# Substitutions in a minibinder against a lipocalin-like domain-containing protein

The starting design is a 64-residue minibinder whose two helices and connecting loop lie against a site formed mostly by strands of the target, a lipocalin-like domain-containing protein.

Target sequence: MLKSAFTSIRSVGIILFLITGGISSYAFQCYTDKQQCLTWSNGCLDQAYDYSTEAQLKKWDISITNDCFLRFRKTYNNGKQEYYSFKLNRFSDLDYWGTAHSGLLRIKTQANDIIVQTYNDPKGNIDSMTTVLSIPAKNMEPERLDSLRQALLQLKML

Starting design: FSIEELKIIIAILEMQIYLLEMVIEASENWGEPQPLKRAKATKKILKEVREELAEAREELAKKQ

Folding the sequences together gives this model.
């Protein structure tokens, strides 16, 4: 009786230690996985975008924010700006048309979830919505494409 | 308006609110002067659409 109760007390202490350690490791891994996915995905998108195919482009920006918005902005030499954004929880699939050297990366959403806004457009600014964001891309090997798809799917779940 | 017409109006207004809220959220995520100005203008429209929806729902309730 006393030996059994003493053994149970020691076992509870070991279990609490393992649970506490496990919770800390889980929390650290979850945070690290998100930041790793964001860092990798942002680097991948930045390197993949083939801005050389864009006429009259002054600058551009493509990124995924910490609150998981995918954002793409183009600024043209005439001052026109095009803003594209959507929440990654609406991401559905990643498609690619072309060769590994040069092609079109298509980021698909579940519905018309991509907000398109223009500014400083001589013909008038617009608000519109679309289902697919198409980005000229370079150096998109099959393994890199699959890795990007998996990273976006992981960020979607957060 | 008939009961069926009110149901259609309500569905349209609910869709408009969803779209307006999406535009506002995206614009605020950018956080820049021009998107924020767009968000402010959109919020005014959203307030008007929400008022119309409340009126349509009240009228439907009276007929049921």
């Amino acid at each position: 009786m006393l030996k059994s109760a003493f053994t149970s007390i020691r076992s509870v202490g070991i279990i609490l230690f393992l649970i506490t350690g496990g919770i800390s490791s889980y929390a650290f891994q979850c945070y690290t996985d998100k930041q790793q996915c964001l860092t990798w995905s942002n680097g991948c998108l930045d390197q993949a975008y083939d801005y050389s195919t864009e006429a009259q482009l002054k600058k551009w920006d493509i990124s995924i924010t910490n609150d998981c918005f995918l954002r793409f902005r183009k600024t043209y030499n005439n001052g026109k700006q095009e803003y594209y954004s959507f929440k990654l929880n609406r991401f559905s699939d990643l498609d690619y048309w072309g060769t590994a050297h040069s092609g079109l990366l298509r980021i698909k959403t579940q519905a018309n979830d991509i907000i398109v806004q223009t500014y400083n457009d001589p013909k008038g600014n617009i608000d519109s919505m679309t289902t697919v964001l198409s980005i000229p891309a370079k150096n998109m090997e099959p393994e890199r494409l699959d890795s990007l798809r998996q990273a976006l799917l992981q960020l979607k779940m957060l | 308006f008939s009961i069926e017409e009110l149901k259609i109006i309500i569905a349209i207004l609910e869709m408009q609110i969803y779209l307006l809220e999406m535009v506002i959220e995206a614009s605020e995520n950018w956080g820049e002067p021009q998107p924020l100005k767009r968000a402010k203008a959109t919020k005014k429209i959203l307030k008007e659409v929400r008022e119309e929806l409340a009126e349509a729902r009240e009228e439907l309730a009276k007929k049921q």

Along helix 1, binder L19, M22 and A26 cover the target's M129 and I115, while E25, S27 and N29 make polar contacts and W30 rests against target R71, F72, R73 and Y83. Loop residue E32 pairs with target R73. In helix 2, Q34, P35 and R38 gather around target Y119.

All structures and changes in binding described here come from computation, not experiment. Each step makes one substitution in the incumbent, the best design up to that point.

## Step 1. M22F

M22F, in helix 1, is predicted to be deleterious and is not kept. Methionine lies against target D113 and I115, and phenylalanine retains both while also reaching K87 and M129. The rigid ring may fit this partly charged surface less well than a flexible chain, despite touching more of it.

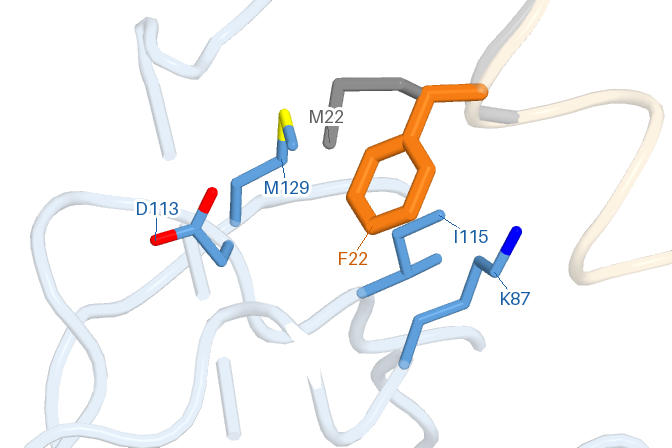
M22F near target K87, D113, I115 and M129, with the old binder laid onto the new pose, the old side chain gray, the new one orange and target residues blue. Throughout, dashed lines are the polar contacts of just the one model drawn; the text goes by what most predictions agree on, which may be fewer bonds.

## Step 2. E32K

The loop substitution E32K is predicted to be harmful, so glutamate stays. It forms a salt bridge with target R73 and a hydrogen bond with Y83. Lysine still touches Y83 but makes neither bond, and its positive charge sits close to R73, where repulsion probably adds to the loss.

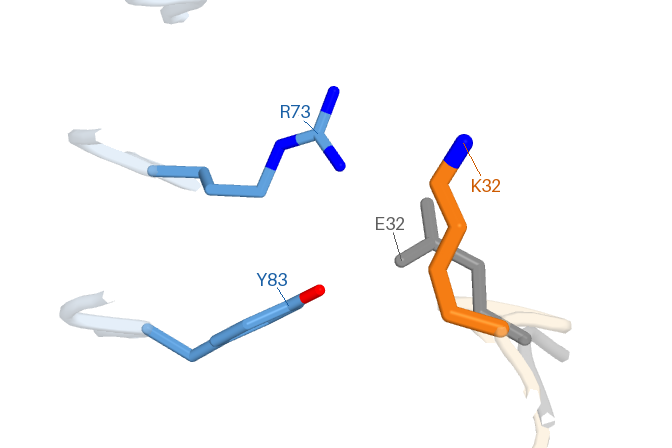
E32K beside target R73 and Y83.

## Step 3. N29M

N29M is predicted to be beneficial and enters the incumbent. Late in helix 1, asparagine hydrogen-bonds to target D67 and R71 and touches F69. Methionine gives up those bonds, including a backbone bond to R71, and packs against F69 and R71. The aromatic ring and the arginine's aliphatic stem appear to suit a long, nonpolar partner.

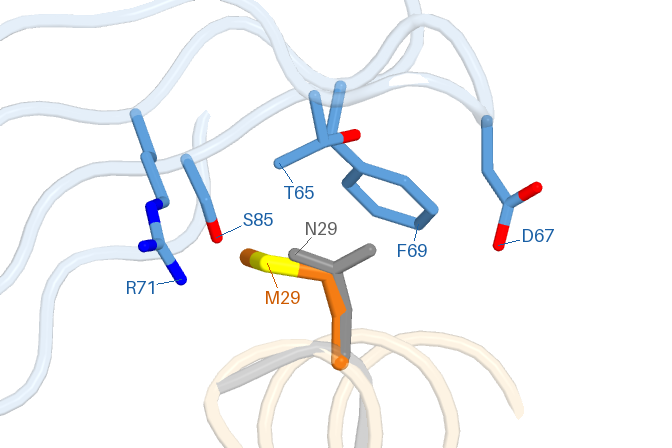
N29M among target T65, D67, F69, R71 and S85.

## Step 4. A26I

Enlarging a helix 1 side chain through A26I is predicted to be deleterious, and alanine is retained. Alanine touches only target I115, whereas isoleucine also meets F69 and S85. Binder W30 gains a hydrogen bond to target S85, but binder E32 stops packing against Y83. The branched side chain may displace its neighbours to make room.

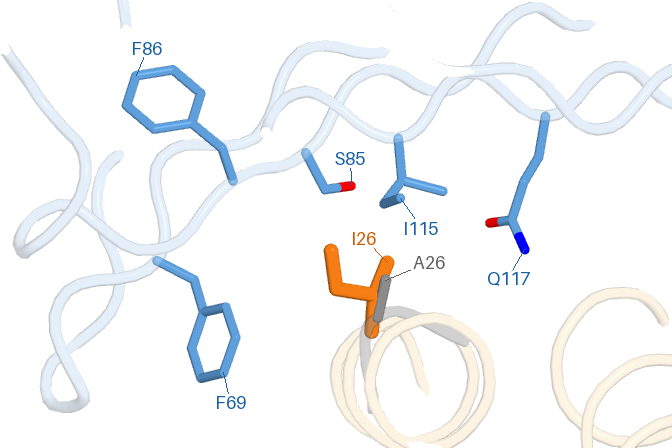
A26I with target F69, S85, F86, I115 and Q117.

## Step 5. P35V

Near the start of helix 2, P35V is predicted to be helpful and is carried forward. Valine contacts target Y83 and Y119, just as proline does. Elsewhere, binder Y18 reaches target M129, V23 reaches D127 and Q34 hydrogen-bonds to Y83, although binder R38 loses its packing against D127. Removing proline's backbone constraint may let both helices settle more favorably.

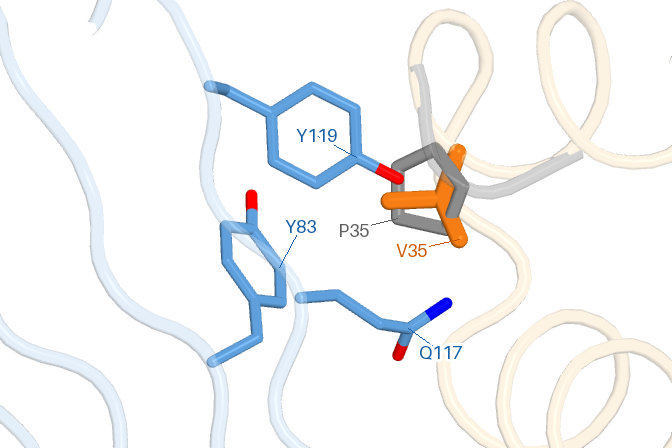
P35V next to target Y83, Q117 and Y119.

## Step 6. E32D

E32D is predicted to be neutral, which leaves the incumbent unchanged. The shorter acid preserves the loop's salt bridge to target R73, along with the hydrogen bond and packing at Y83. Binder M29 and W30 pick up contacts with target T65 and S85, respectively, without evident benefit. Taken with E32K, this suggests that charge matters more than length here.

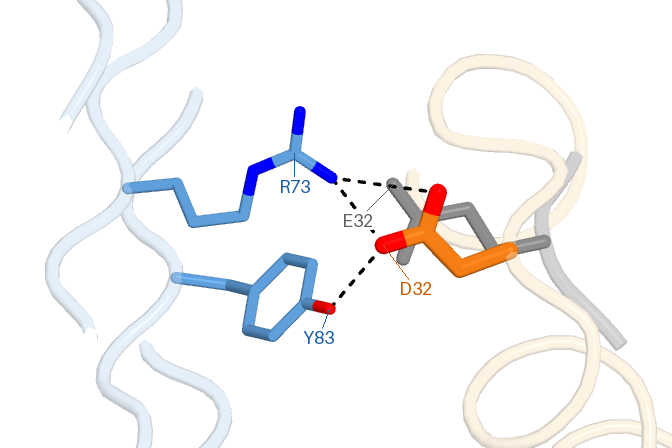
E32D beside target R73 and Y83.

## Step 7. W30F

The helix 1 substitution W30F is predicted to be strongly deleterious and is dropped. Tryptophan spreads across target R71, F72, R73 and Y83. The phenylalanine variant cannot be placed reliably on the target, so its contacts are unknown. A plausible reading is that the broad indole, well suited to arginine and aromatic neighbours, anchors the binder as a smaller ring cannot.

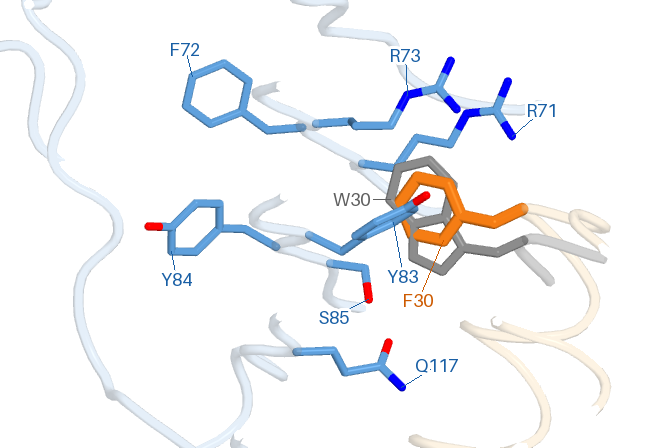
W30F amid target residues including R71, F72, R73 and Y83.

## Step 8. R38L

In helix 2, R38L is predicted to be very harmful, and arginine remains. It hydrogen-bonds to the backbone of target T118 and I126, lies against Y119 and forms a salt bridge with D127. No trustworthy binding arrangement emerges for the variant. Leucine's side chain can supply neither charge nor hydrogen bonds, which probably contributes to the loss.

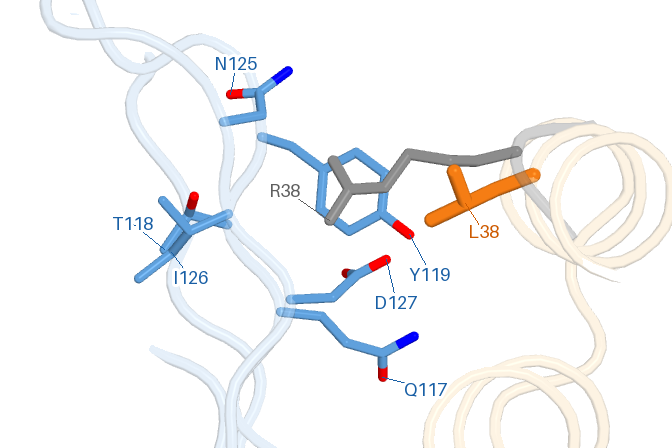
R38L laid onto the earlier design's pose, near target T118, Y119, I126 and D127.

## Step 9. S27T

S27T is predicted to be strongly deleterious, so the incumbent keeps serine. Either residue hydrogen-bonds to target Q117 from helix 1. With threonine, however, binder Y18, M22 and V23 lose their respective contacts with target M129, I115 and D127. The added methyl group may shift the helix enough to loosen its packing farther along.

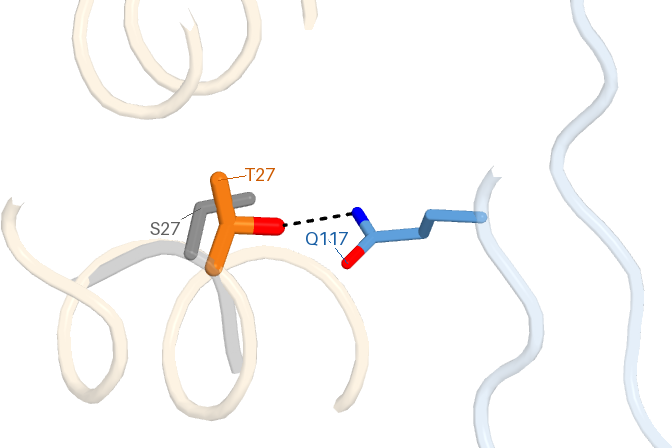
S27T beside target Q117.

## Step 10. R38Y

Placing an aromatic ring in helix 2 through R38Y is predicted to be very harmful, and the variant is set aside. Tyrosine keeps the contact with target Y119 but loses the D127 salt bridge and the bonds to the T118 and I126 backbone. Packing alone seems a poor replacement for arginine's polar network.

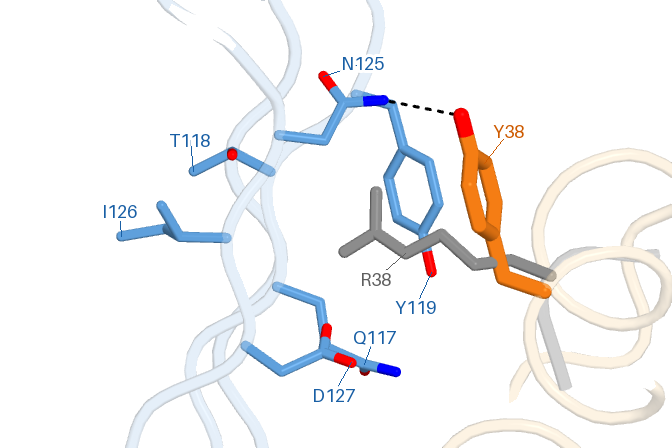
R38Y among target residues including T118, Y119, I126 and D127.

## Step 11. M29T

M29T is predicted to be strongly deleterious and is not adopted. Threonine, like methionine, touches target F69 and R71, and it adds a backbone hydrogen bond to R71. Packing changes along helix 1: binder M22 gains target K87, V23 trades D127 for I115, and Y18 leaves M129. A short, β-branched residue may both cover the patch poorly and sit less comfortably in the helix.

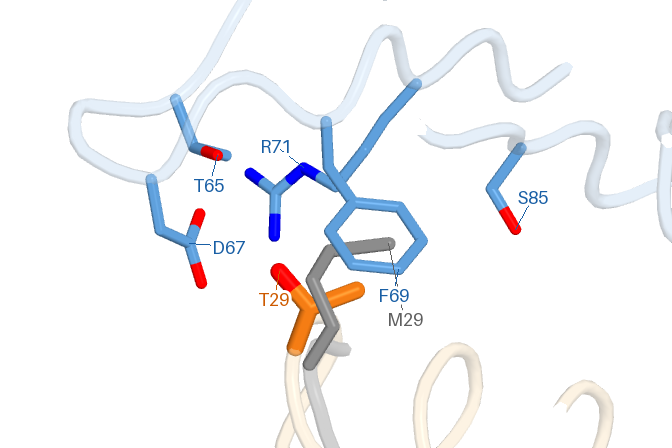
M29T with target T65, D67, F69, R71 and S85.

## Step 12. R38S

R38S is predicted to be harmful, and the incumbent stands. Serine hydrogen-bonds to target Y119 in place of arginine's backbone bonds and salt bridge, whose loss probably accounts for the penalty. Binder M29 and W30 gain target T65 and S85, while Y18 and V23 lose M129 and D127. The cost is smaller than with leucine or tyrosine, perhaps because a small polar group is easier to accommodate.

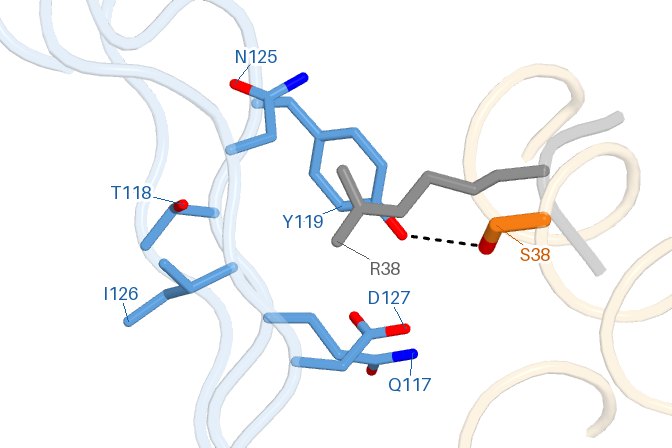
R38S near target residues including T118, Y119, I126 and D127.

## Step 13. M29N

Restoring the starting residue with M29N is predicted to be deleterious, so methionine is kept. Asparagine recovers its hydrogen bonds to target D67 and R71 and still touches F69. Binder V23 and W30 gain target I115 and S85, while Y18 loses M129. The result agrees with step 3, now with V35 present: nonpolar coverage here appears to outweigh those bonds.

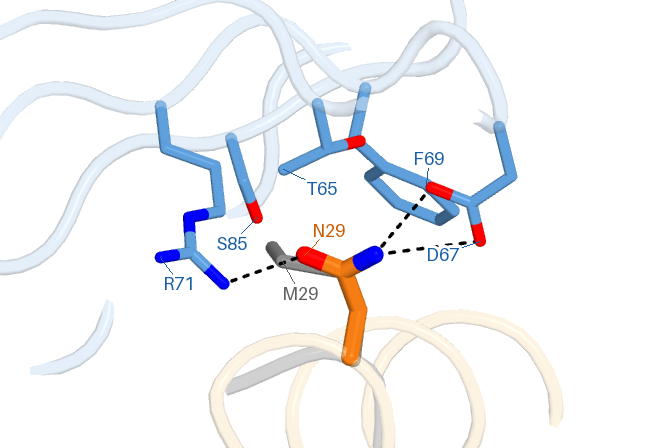
M29N among target T65, D67, F69, R71 and S85.

## Step 14. R38K

R38K is predicted to be very harmful and is discarded. Lysine maintains the salt bridge to target D127 and the contact with Y119, but the bonds to the T118 and I126 backbone vanish, and binder V23 leaves D127. Positive charge thus seems insufficient without arginine's branched hydrogen-bond donors. The contacts do not explain why lysine fares worse than serine.

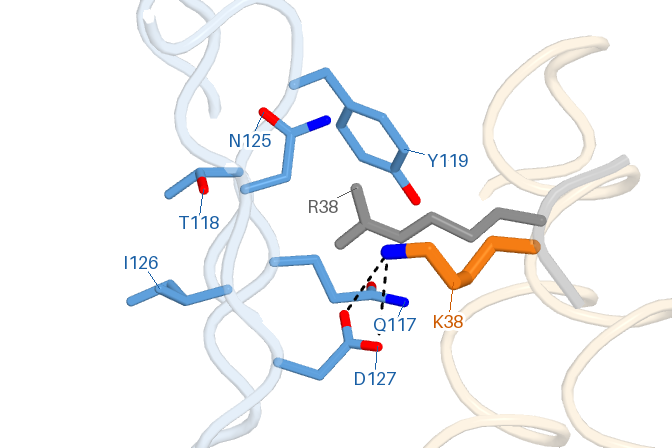
R38K with target residues including T118, Y119, I126 and D127.

## Step 15. L19F

In helix 1, L19F is predicted to be beneficial, and the variant becomes the incumbent. Leucine touches target S128 and M129, and phenylalanine extends that coverage to I115 and D127. Binder V23 also gains I115, while Y18 loses M129. The larger ring probably fills the space between the target's nonpolar I115 and M129 more completely.

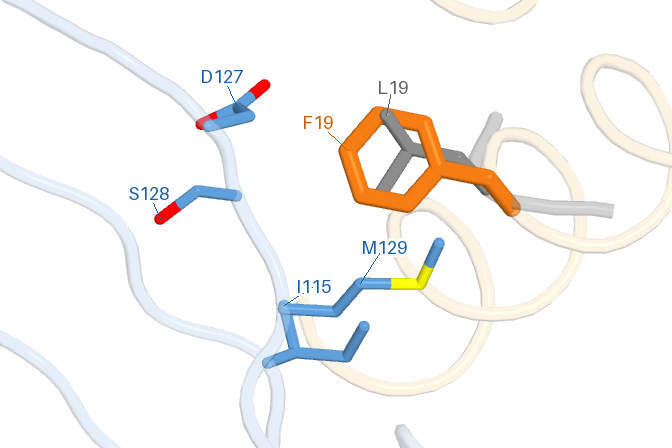
L19F against target I115, D127, S128 and M129.

## Step 16. E52D

E52D is predicted to be harmless but offers no advantage, so it is not carried forward. Neither acid makes lasting contact with the target from this part of helix 2, which is consistent with the unchanged outcome.

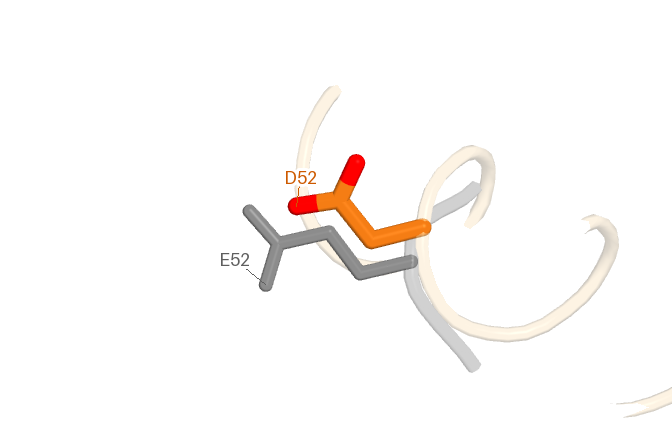
E52D, with no target residue near enough to be drawn.

## Step 17. M29S

Shortening the helix 1 side chain through M29S is predicted to be deleterious, and methionine again stays. In the incumbent it lies across target T65, F69 and R71. Serine keeps F69 and makes a backbone hydrogen bond to R71, but no longer packs against T65 or R71. The lost reach is the likely cost.

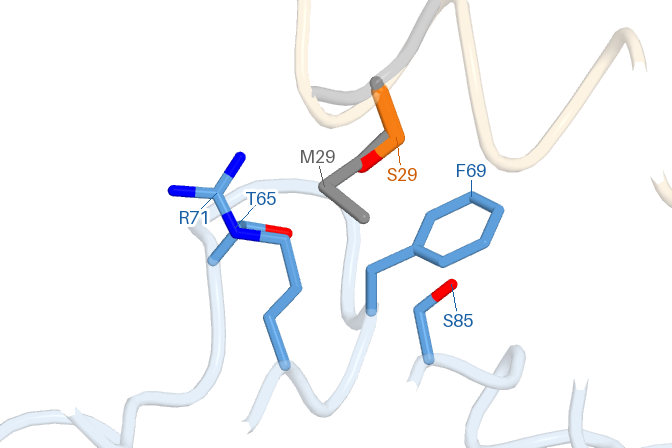
M29S beside target T65, F69, R71 and S85.

## Step 18. I3V

I3V is predicted to be neutral, and isoleucine is retained. The position lies near the beginning of helix 1, where neither side chain persistently touches the target, so trimming one carbon presumably leaves the interface undisturbed.

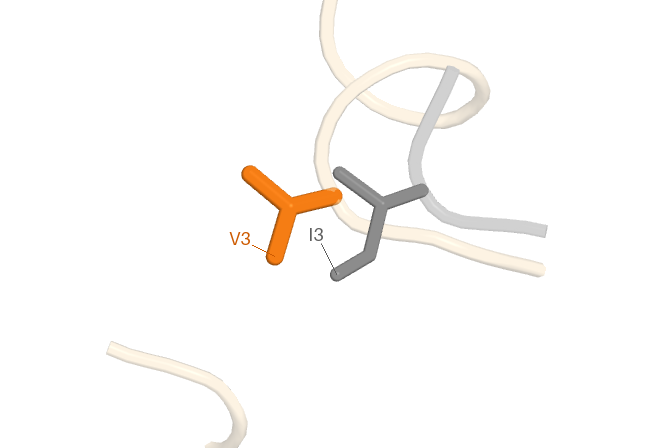
I3V, with no target residue within drawing distance.

## The final design

The best design combines N29M, P35V and L19F. It is predicted to bind far better than the starting design, and its interface is modelled with confidence.

Final sequence: FSIEELKIIIAILEMQIYFLEMVIEASEMWGEPQVLKRAKATKKILKEVREELAEAREELAKKQ

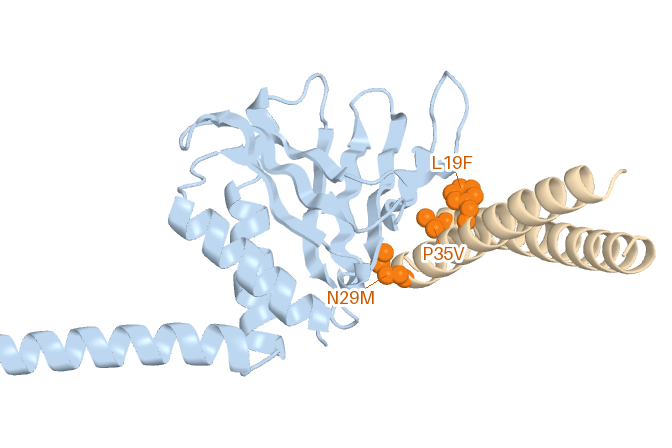
The whole final complex, with the target pale blue, the binder pale orange and the side chains that differ from the start as orange spheres.

## What the target wants from a binder

The predictions favor an interface carried by W30, spread over target R71, F72, R73 and Y83, and by R38, which engages both target D127 and the nearby backbone. Around these, they favor nonpolar side chains: phenylalanine at binder position 19 against I115 and M129, methionine at 29 across F69 and R71, and valine over proline at 35 beside Y83 and Y119. Position 32 is best acidic, either glutamate or aspartate, opposite target R73. Positions 26 and 27 do better small, as alanine and serine, and position 22 prefers methionine to phenylalanine.

The predictions disfavor β-branching at 26, 27 or 29, short polar residues at 29, a smaller ring at 30, positive charge at 32 and every tested replacement of R38, even lysine. Conservative substitutions appear harmless at positions 3 and 52, outside the interface, but within it they can carry some of the largest predicted penalties.